# Editing a minibinder against a uracil-DNA glycosylase-like protein

The target is a uracil-DNA glycosylase-like domain-containing protein from Pseudomonadota.

Target sequence: MNLEKFEAELKDLVGKPFHDRPFVCDGSPLDCQVFIVGINAASKMKEDFWDFWRPGYGFDKQAWYRAYLNSRTKTSRTRTAMQIVMDEAISMNGNARFIETNIYSIPTARERMLKREQMSTQVFDFLLETIKPKILLVHGAKPNRYLQKNGYGNSRVIETPHFVRISHEFARARGREIAQALAGA

Starting binder: HHHTPADRARAAELRRRIADTKAQIAFLEGILEFIGGLLSQKIQNDISDDINDLQFLADLYEFRLREVLS

Predicted starting complex, target first:
């Protein structure tokens, strides 16, 4: 799979609704070794996912992050914890590359009942099968339950159900765990 | 499996925390549903992020409750 073919297949899967966020990474998703997996996106942004996509490069995380900060007054506890994890992992292993993604690519709403779950998992399943990450950092019981039921291949699963209540030291410990697992792989 | 008085007390506390967390979620969802159009998009996004964080907290308490009762 090359980036051009990945883009074409992703375009067939990612819907046209504005505010959908199937994933965030910098550059090619095919180069990422670590998924940070939640249940669904909470963020609403004016920009479409494709507004950050750069043919030949991949996803422009810097442009995305500026837009994210501009779309709210504060960062969430979950965003802060994820950033600490990634920063610590990268400080120990500069080659660590991350995709932030969710089981469901559609924002949470009361109408995301049983009928929509299967269609909304198509992007996550495509990412998992195509990229085959070495590590899945899973935050929350629901995404972990999904992975246990539906499989995750040979990926190493690191579960952290406490992003909203974890200390910065706990988040750094998860980052070090990721860096060590990548070094041993 | 039997449950000690301590286990029953912990389960009751977890049930209270779950109920409180879900009440907070419902309150914030109500703000978005009924007056969200009067709020700036930035404030709506802040509330949505808070709802998401509270969902993780509710999931944590429900997981711990299942452990106590298993």
């Amino acid at each position: 799979m090359n980036l051009e073919k990945f883009e074409a297949e992703l375009k067939d899967l990612v819907g046209k609704p504005f505010h959908d966020r199937p994933f965030v990474c910098d550059g090619s998703p095919l180069d990422c070794q670590v998924f940070i997996v939640g249940i669904n996106a909470a963020s609403k942004m004016k920009e479409d996912f494709w507004d950050f996509w750069r043919p030949g490069y991949g996803f422009d995380k810097q442009a995305w992050y500026r837009a994210y900060l501009n779309s709210r007054t504060k960062t969430s506890r979950t965003r802060t914890a994820m950033q600490i994890v990634m920063d610590e992992a990268i400080s120990m292993n500069g080659n660590a590359r991350f995709i932030e993604t969710n089981i469901y690519s559609i924002p949470t709403a009361r109408e995301r009942m049983l009928k929509r779950e299967q269609m909304s998992t198509q992007v996550f399943d495509f990412l998992l099968e195509t990229i085959k990450p070495k590590i899945l950092l899973v935050h929350g019981a629901k995404p972990n339950r999904y992975l246990q039921k539906n499989g995750y291949g040979n990926s190493r699963v690191i579960e952290t159900p406490h992003f909203v209540r974890i200390s910065h030291e706990f988040a750094r410990a998860r980052g070090r765990e990721i860096a060590q697992a990548l070094a041993g792989a | 499996h039997h449950h000690t008085p301590a286990d029953r007390a912990r389960a009751a506390e977890l049930r209270r925390r779950i109920a409180d967390t879900k009440a907070q979620i419902a309150f914030l969802e109500g703000i978005l549903e009924f007056i969200g159009g009067l709020l700036s998009q930035k404030i709506q996004n802040d509330i949505s992020d808070d709802i998401n964080d509270l969902q993780f907290l509710a999931d944590l308490y429900e997981f711990r409750l299942r452990e106590v009762l298993s």

Every structure and binding outcome here comes from prediction, not measurement.

## Trial 1

Problem: The starting binder is the first template, the best design so far. What does D53→E, in its second helix, do?

Solution: It is predicted to be deleterious. D53 hydrogen-bonds to target T78 and the R77 backbone, whereas the variant cannot be placed reliably. The charge is unchanged, so glutamate's extra length is the likely cause.

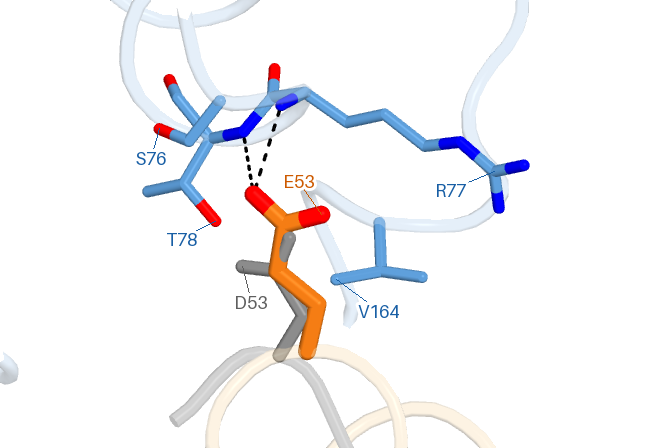
D53→E, with the old side chain gray, the new one orange, and target S76, R77, T78 and V164 blue. The close-ups each come from a single predicted structure, whose polar contacts are dashed; a bond that most other predictions lack is treated as absent in the text.

## Trial 2

Problem: Earlier in that helix, how does the longer amide of N45→Q fare?

Solution: It is inferior by the score. N45 hydrogen-bonds to the backbone of target K44 and S71. Glutamine yields no dependable complex, perhaps because it overshoots those partners.

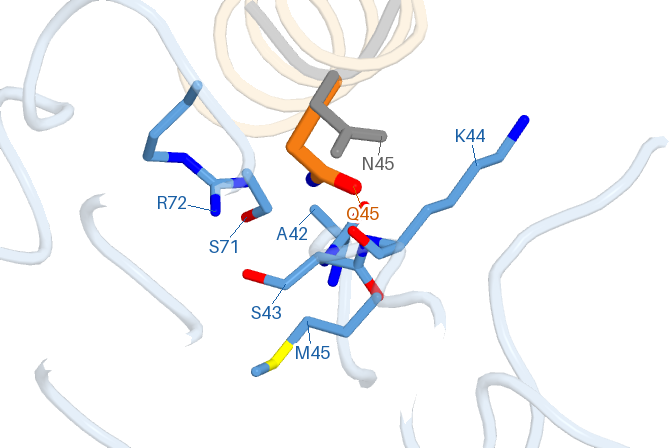
N45→Q laid onto the template's pose, near target K44, S71 and R72.

## Trial 3

Problem: What follows when D49→T replaces an acid with a neutral, branched side chain?

Solution: A predicted loss follows. D49 forms a salt bridge with target loop residue R72 and rests against S76. The variant's placement is uncertain, but losing that charge pair plausibly matters.

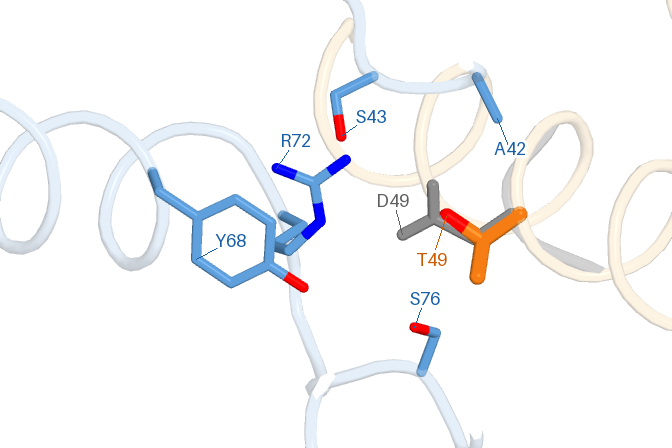
D49→T overlaid on the template's pose, near target R72 and S76.

## Trial 4

Problem: How does N45→E, adding both length and charge, compare with the template?

Solution: It is predicted to be deleterious. Asparagine's hydrogen bonds to the target backbone give way to an unresolved binding arrangement. Glutamine also lost, so length may be a shared difficulty.

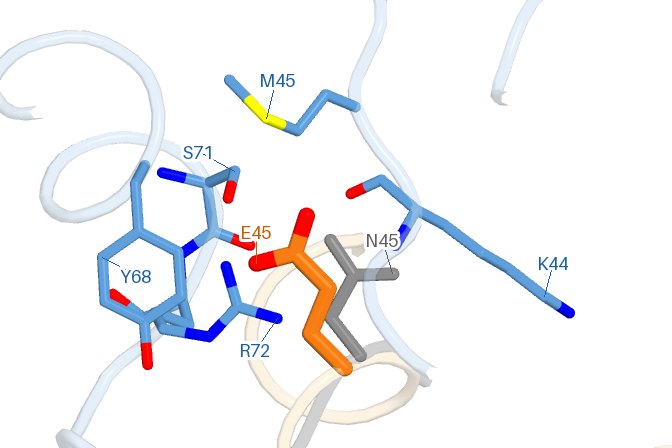
N45→E laid onto the template's pose, near target K44, S71 and R72.

## Trial 5

Problem: S48→D adds an acid to the second helix while D59→T removes one. What is the net effect?

Solution: The pair is inferior by the score. In the template, S48 only grazes target A42, and D59 has no steady partner. The variant docks unconvincingly, and the contacts single out neither edit.

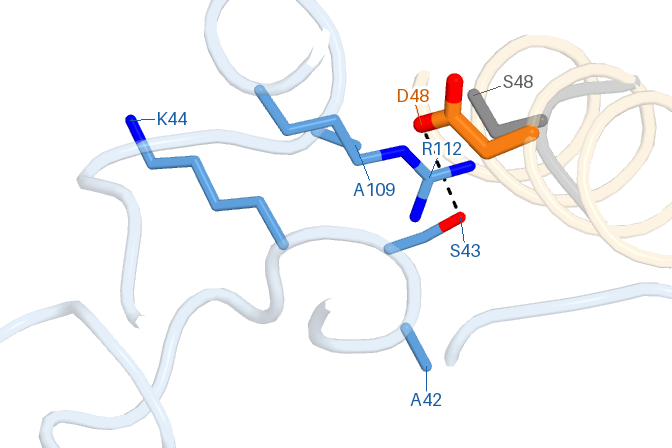
S48→D, with target A42, S43, K44 and R112.

## Trial 6

Problem: Does D46→Q, exchanging a short acid for a longer amide, help or hurt?

Solution: It brings a predicted loss. D46 hydrogen-bonds to the side chain and backbone of target T73 and lies against K74. The variant has no trustworthy pose; glutamine may be too long for this loop.

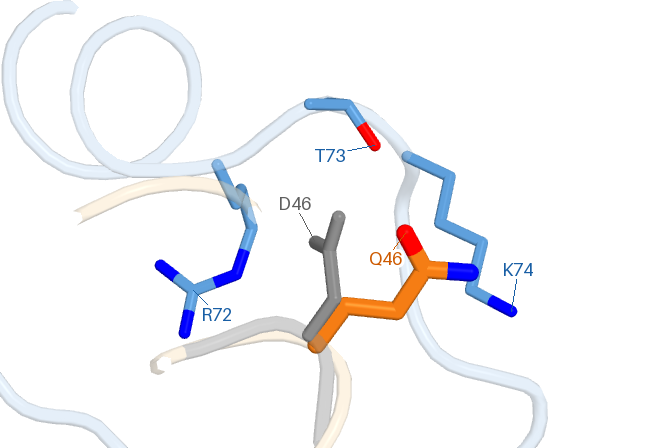
D46→Q overlaid on the template's pose, beside target R72, T73 and K74.

## Trial 7

Problem: Near the binder's C-terminus, what do F63→L and R66→E do together?

Solution: They give a large predicted gain, and both enter the template. Neither old residue had a lasting target contact. Now L63 rests on target helix residue A141, E66 forms a salt bridge with target R145, and binder D59 pairs with target K142. Better fit and charge matching may both contribute, but their shares cannot be separated.

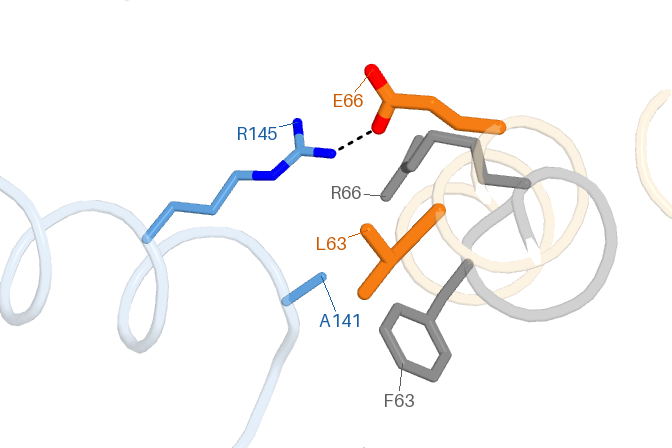
F63→L and R66→E, with target A141 and R145.

## Trial 8

Problem: Mid-helix, N52→S shortens one side chain and D53→E lengthens its neighbour. How does this combination rank?

Solution: It is far inferior by the score. N52 touched target A42, and D53 hydrogen-bonded to target R77 and T78; the variant finds no reliable placement. D53→E already lost alone, leaving serine's role unknown.

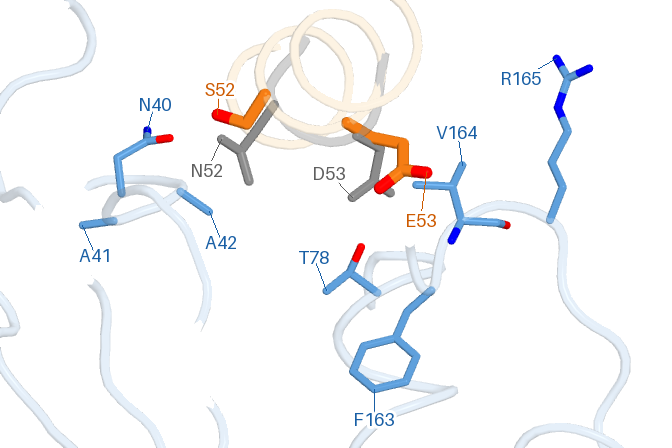
N52→S and D53→E laid onto the template's pose, near target A42, T78 and V164.

## Trial 9

Problem: What if N45→D changes the charge while keeping the size?

Solution: The predicted loss is large. N45 hydrogen-bonded to the backbone of target S71 and touched S43 and R72, while the variant's contacts are uncertain. Aspartate lacks the amide's hydrogen-bond donor. With the glutamine and glutamate results, this suggests the position needs both a donor and a short reach.

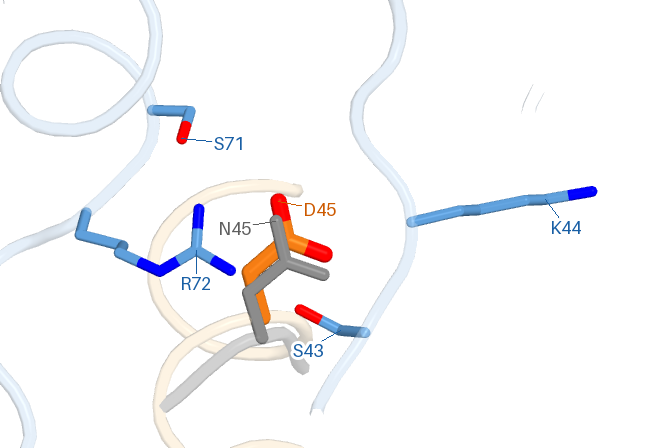
N45→D, with target S43, K44, S71 and R72.

## Trial 10

Problem: How does the smaller, more polar ring of F56→H perform?

Solution: It is predicted to be deleterious. F56 lies against target I39, H139 and G140, whereas histidine merely brushes I39 and H162. This patch appears to prefer a larger hydrophobic ring.

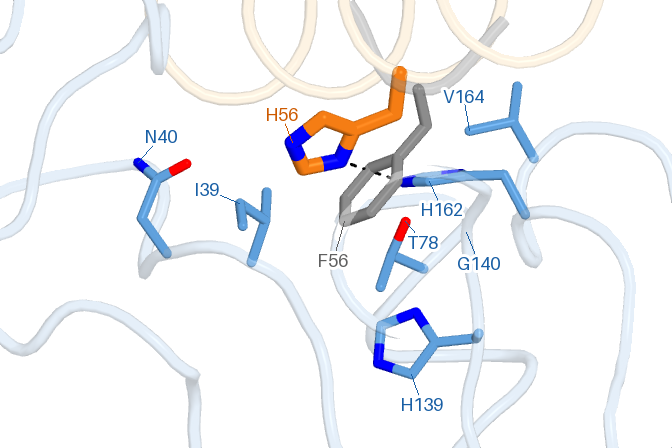
F56→H, with target I39, H139, G140 and H162.

## Trial 11

Problem: One helical turn along, L60→E swaps a hydrophobe for an acid. What results?

Solution: A predicted gain results, and E60 joins the template. Leucine touched target P161 and H162. Glutamate contacts target G140, H162 and R165 and hydrogen-bonds to the A141 backbone. It probably preserves packing through its carbon chain while satisfying a backbone donor.

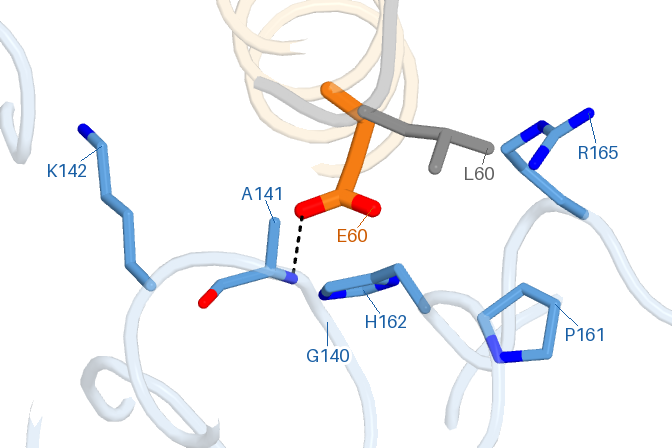
L60→E, with target G140, A141, H162 and R165.

## Trial 12

Problem: What does D59→T do by itself?

Solution: It is superior by the score and is kept. D59 paired with target K142 but sat near the target's acidic E111. Threonine still touches K142, and relief from repulsion may outweigh the lost salt bridge. This casts suspicion on S48→D in trial 5, although the template has since changed.

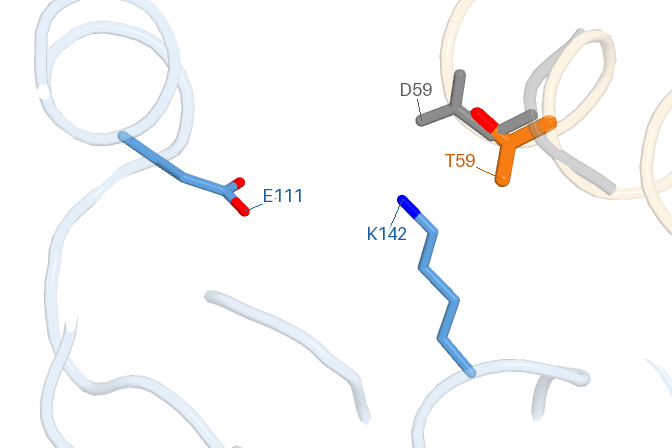
D59→T, with target E111 and K142.

## Trial 13

Problem: How does the charge reversal R64→D, late in the second helix, fare?

Solution: It is predicted to be beneficial and is carried forward. R64 had no stable target partner. D64 forms a salt bridge with target R165, which binder Y61 now also contacts. An acid seems to complement this basic helix.

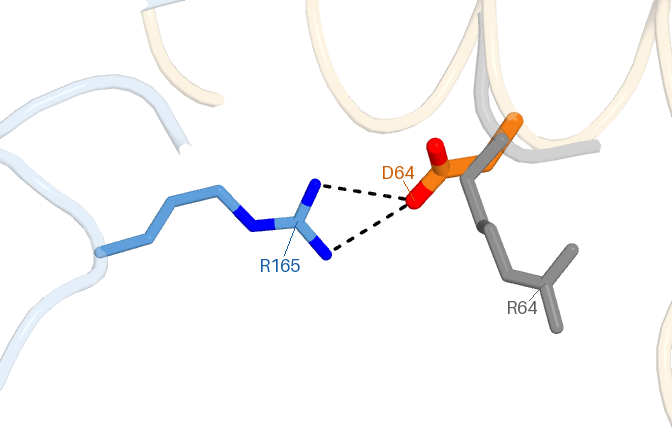
R64→D, with target R165.

## Trial 14

Problem: What difference does the added bulk of S48→W make?

Solution: It is predicted to be neutral, so the template keeps serine. Both side chains only skim target K44, suggesting that this position lies at the rim of the interface.

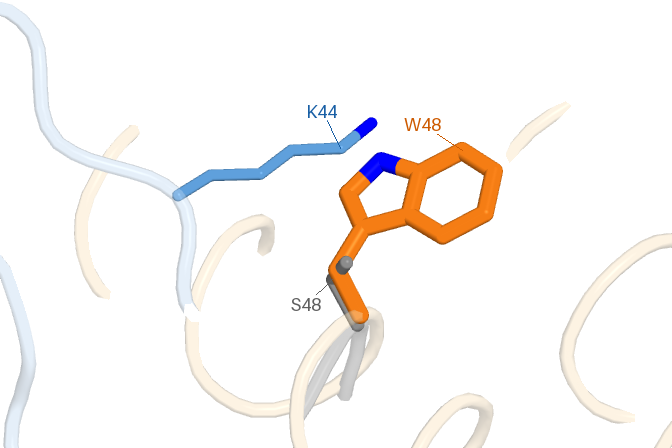
S48→W, with target K44.

## Trial 15

Problem: L57→I moves a branch point and L63→R adds a positive charge. What is their joint effect?

Solution: They are far inferior by the score. L57 touched target V164 and R165, but isoleucine retains only V164. R63, like leucine, contacts target A141 and K142, yet brings its charge near K142 and R145, and binder E66 loses its salt bridge. Repulsion is a plausible cause, though neither edit is tested alone.

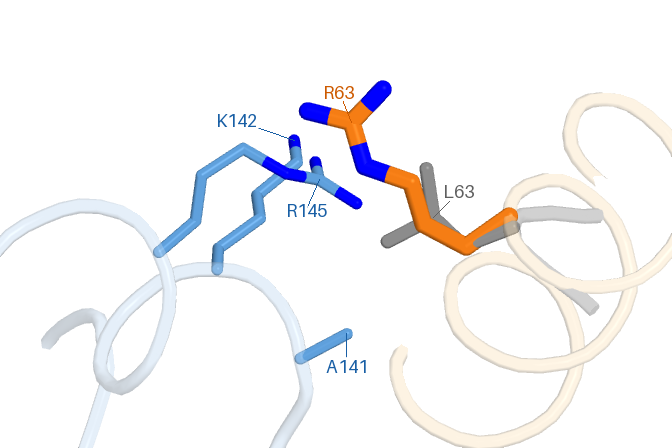
L63→R, with target A141, K142 and R145.

## Trial 16

Problem: How does D46→T, substituting a short, neutral side chain, compare?

Solution: It is about level by the score, and D46 stays. Threonine keeps the hydrogen bonds to target T73 and the contact with K74. Given glutamine's loss, compact hydrogen bonding seems more important here than charge.

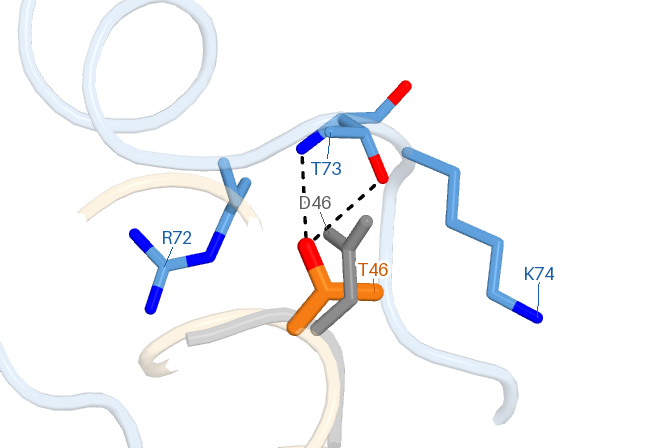
D46→T, with target R72, T73 and K74.

## What this target wants

The best design, from trial 13, carries D59→T, L60→E, F63→L, R64→D and R66→E. It is far superior to the start by the score, with a confidently predicted interface.

Final binder: HHHTPADRARAAELRRRIADTKAQIAFLEGILEFIGGLLSQKIQNDISDDINDLQFLATEYELDLEEVLS

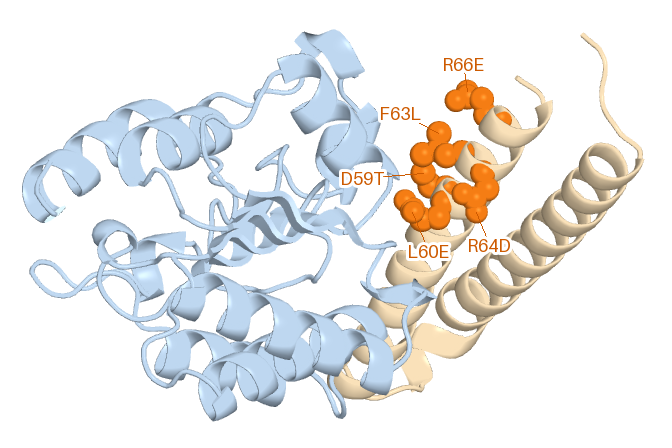
The final complex, with the target pale blue, the binder pale orange, and side chains that differ from the start as orange spheres.

The binder's second helix carries the interface. Facing target S71 to T78, the predictions favor short polar side chains: asparagine at binder position 45, aspartate or threonine at 46, and aspartate at 49 and 53. Binder D50, never edited, pairs with target K74.

Further along, they favor hydrophobic F56 and neutral T59, with the acids E60 and D64 facing target R165. Binder L57, L63 and E66 also belong to the favored pattern, though their evidence comes from paired edits.

The predictions argue against longer side chains at binder positions 45, 46 and 53, an acid at 45, threonine at 49, histidine at 56, and probably positive charge near target K142, R145 and R165.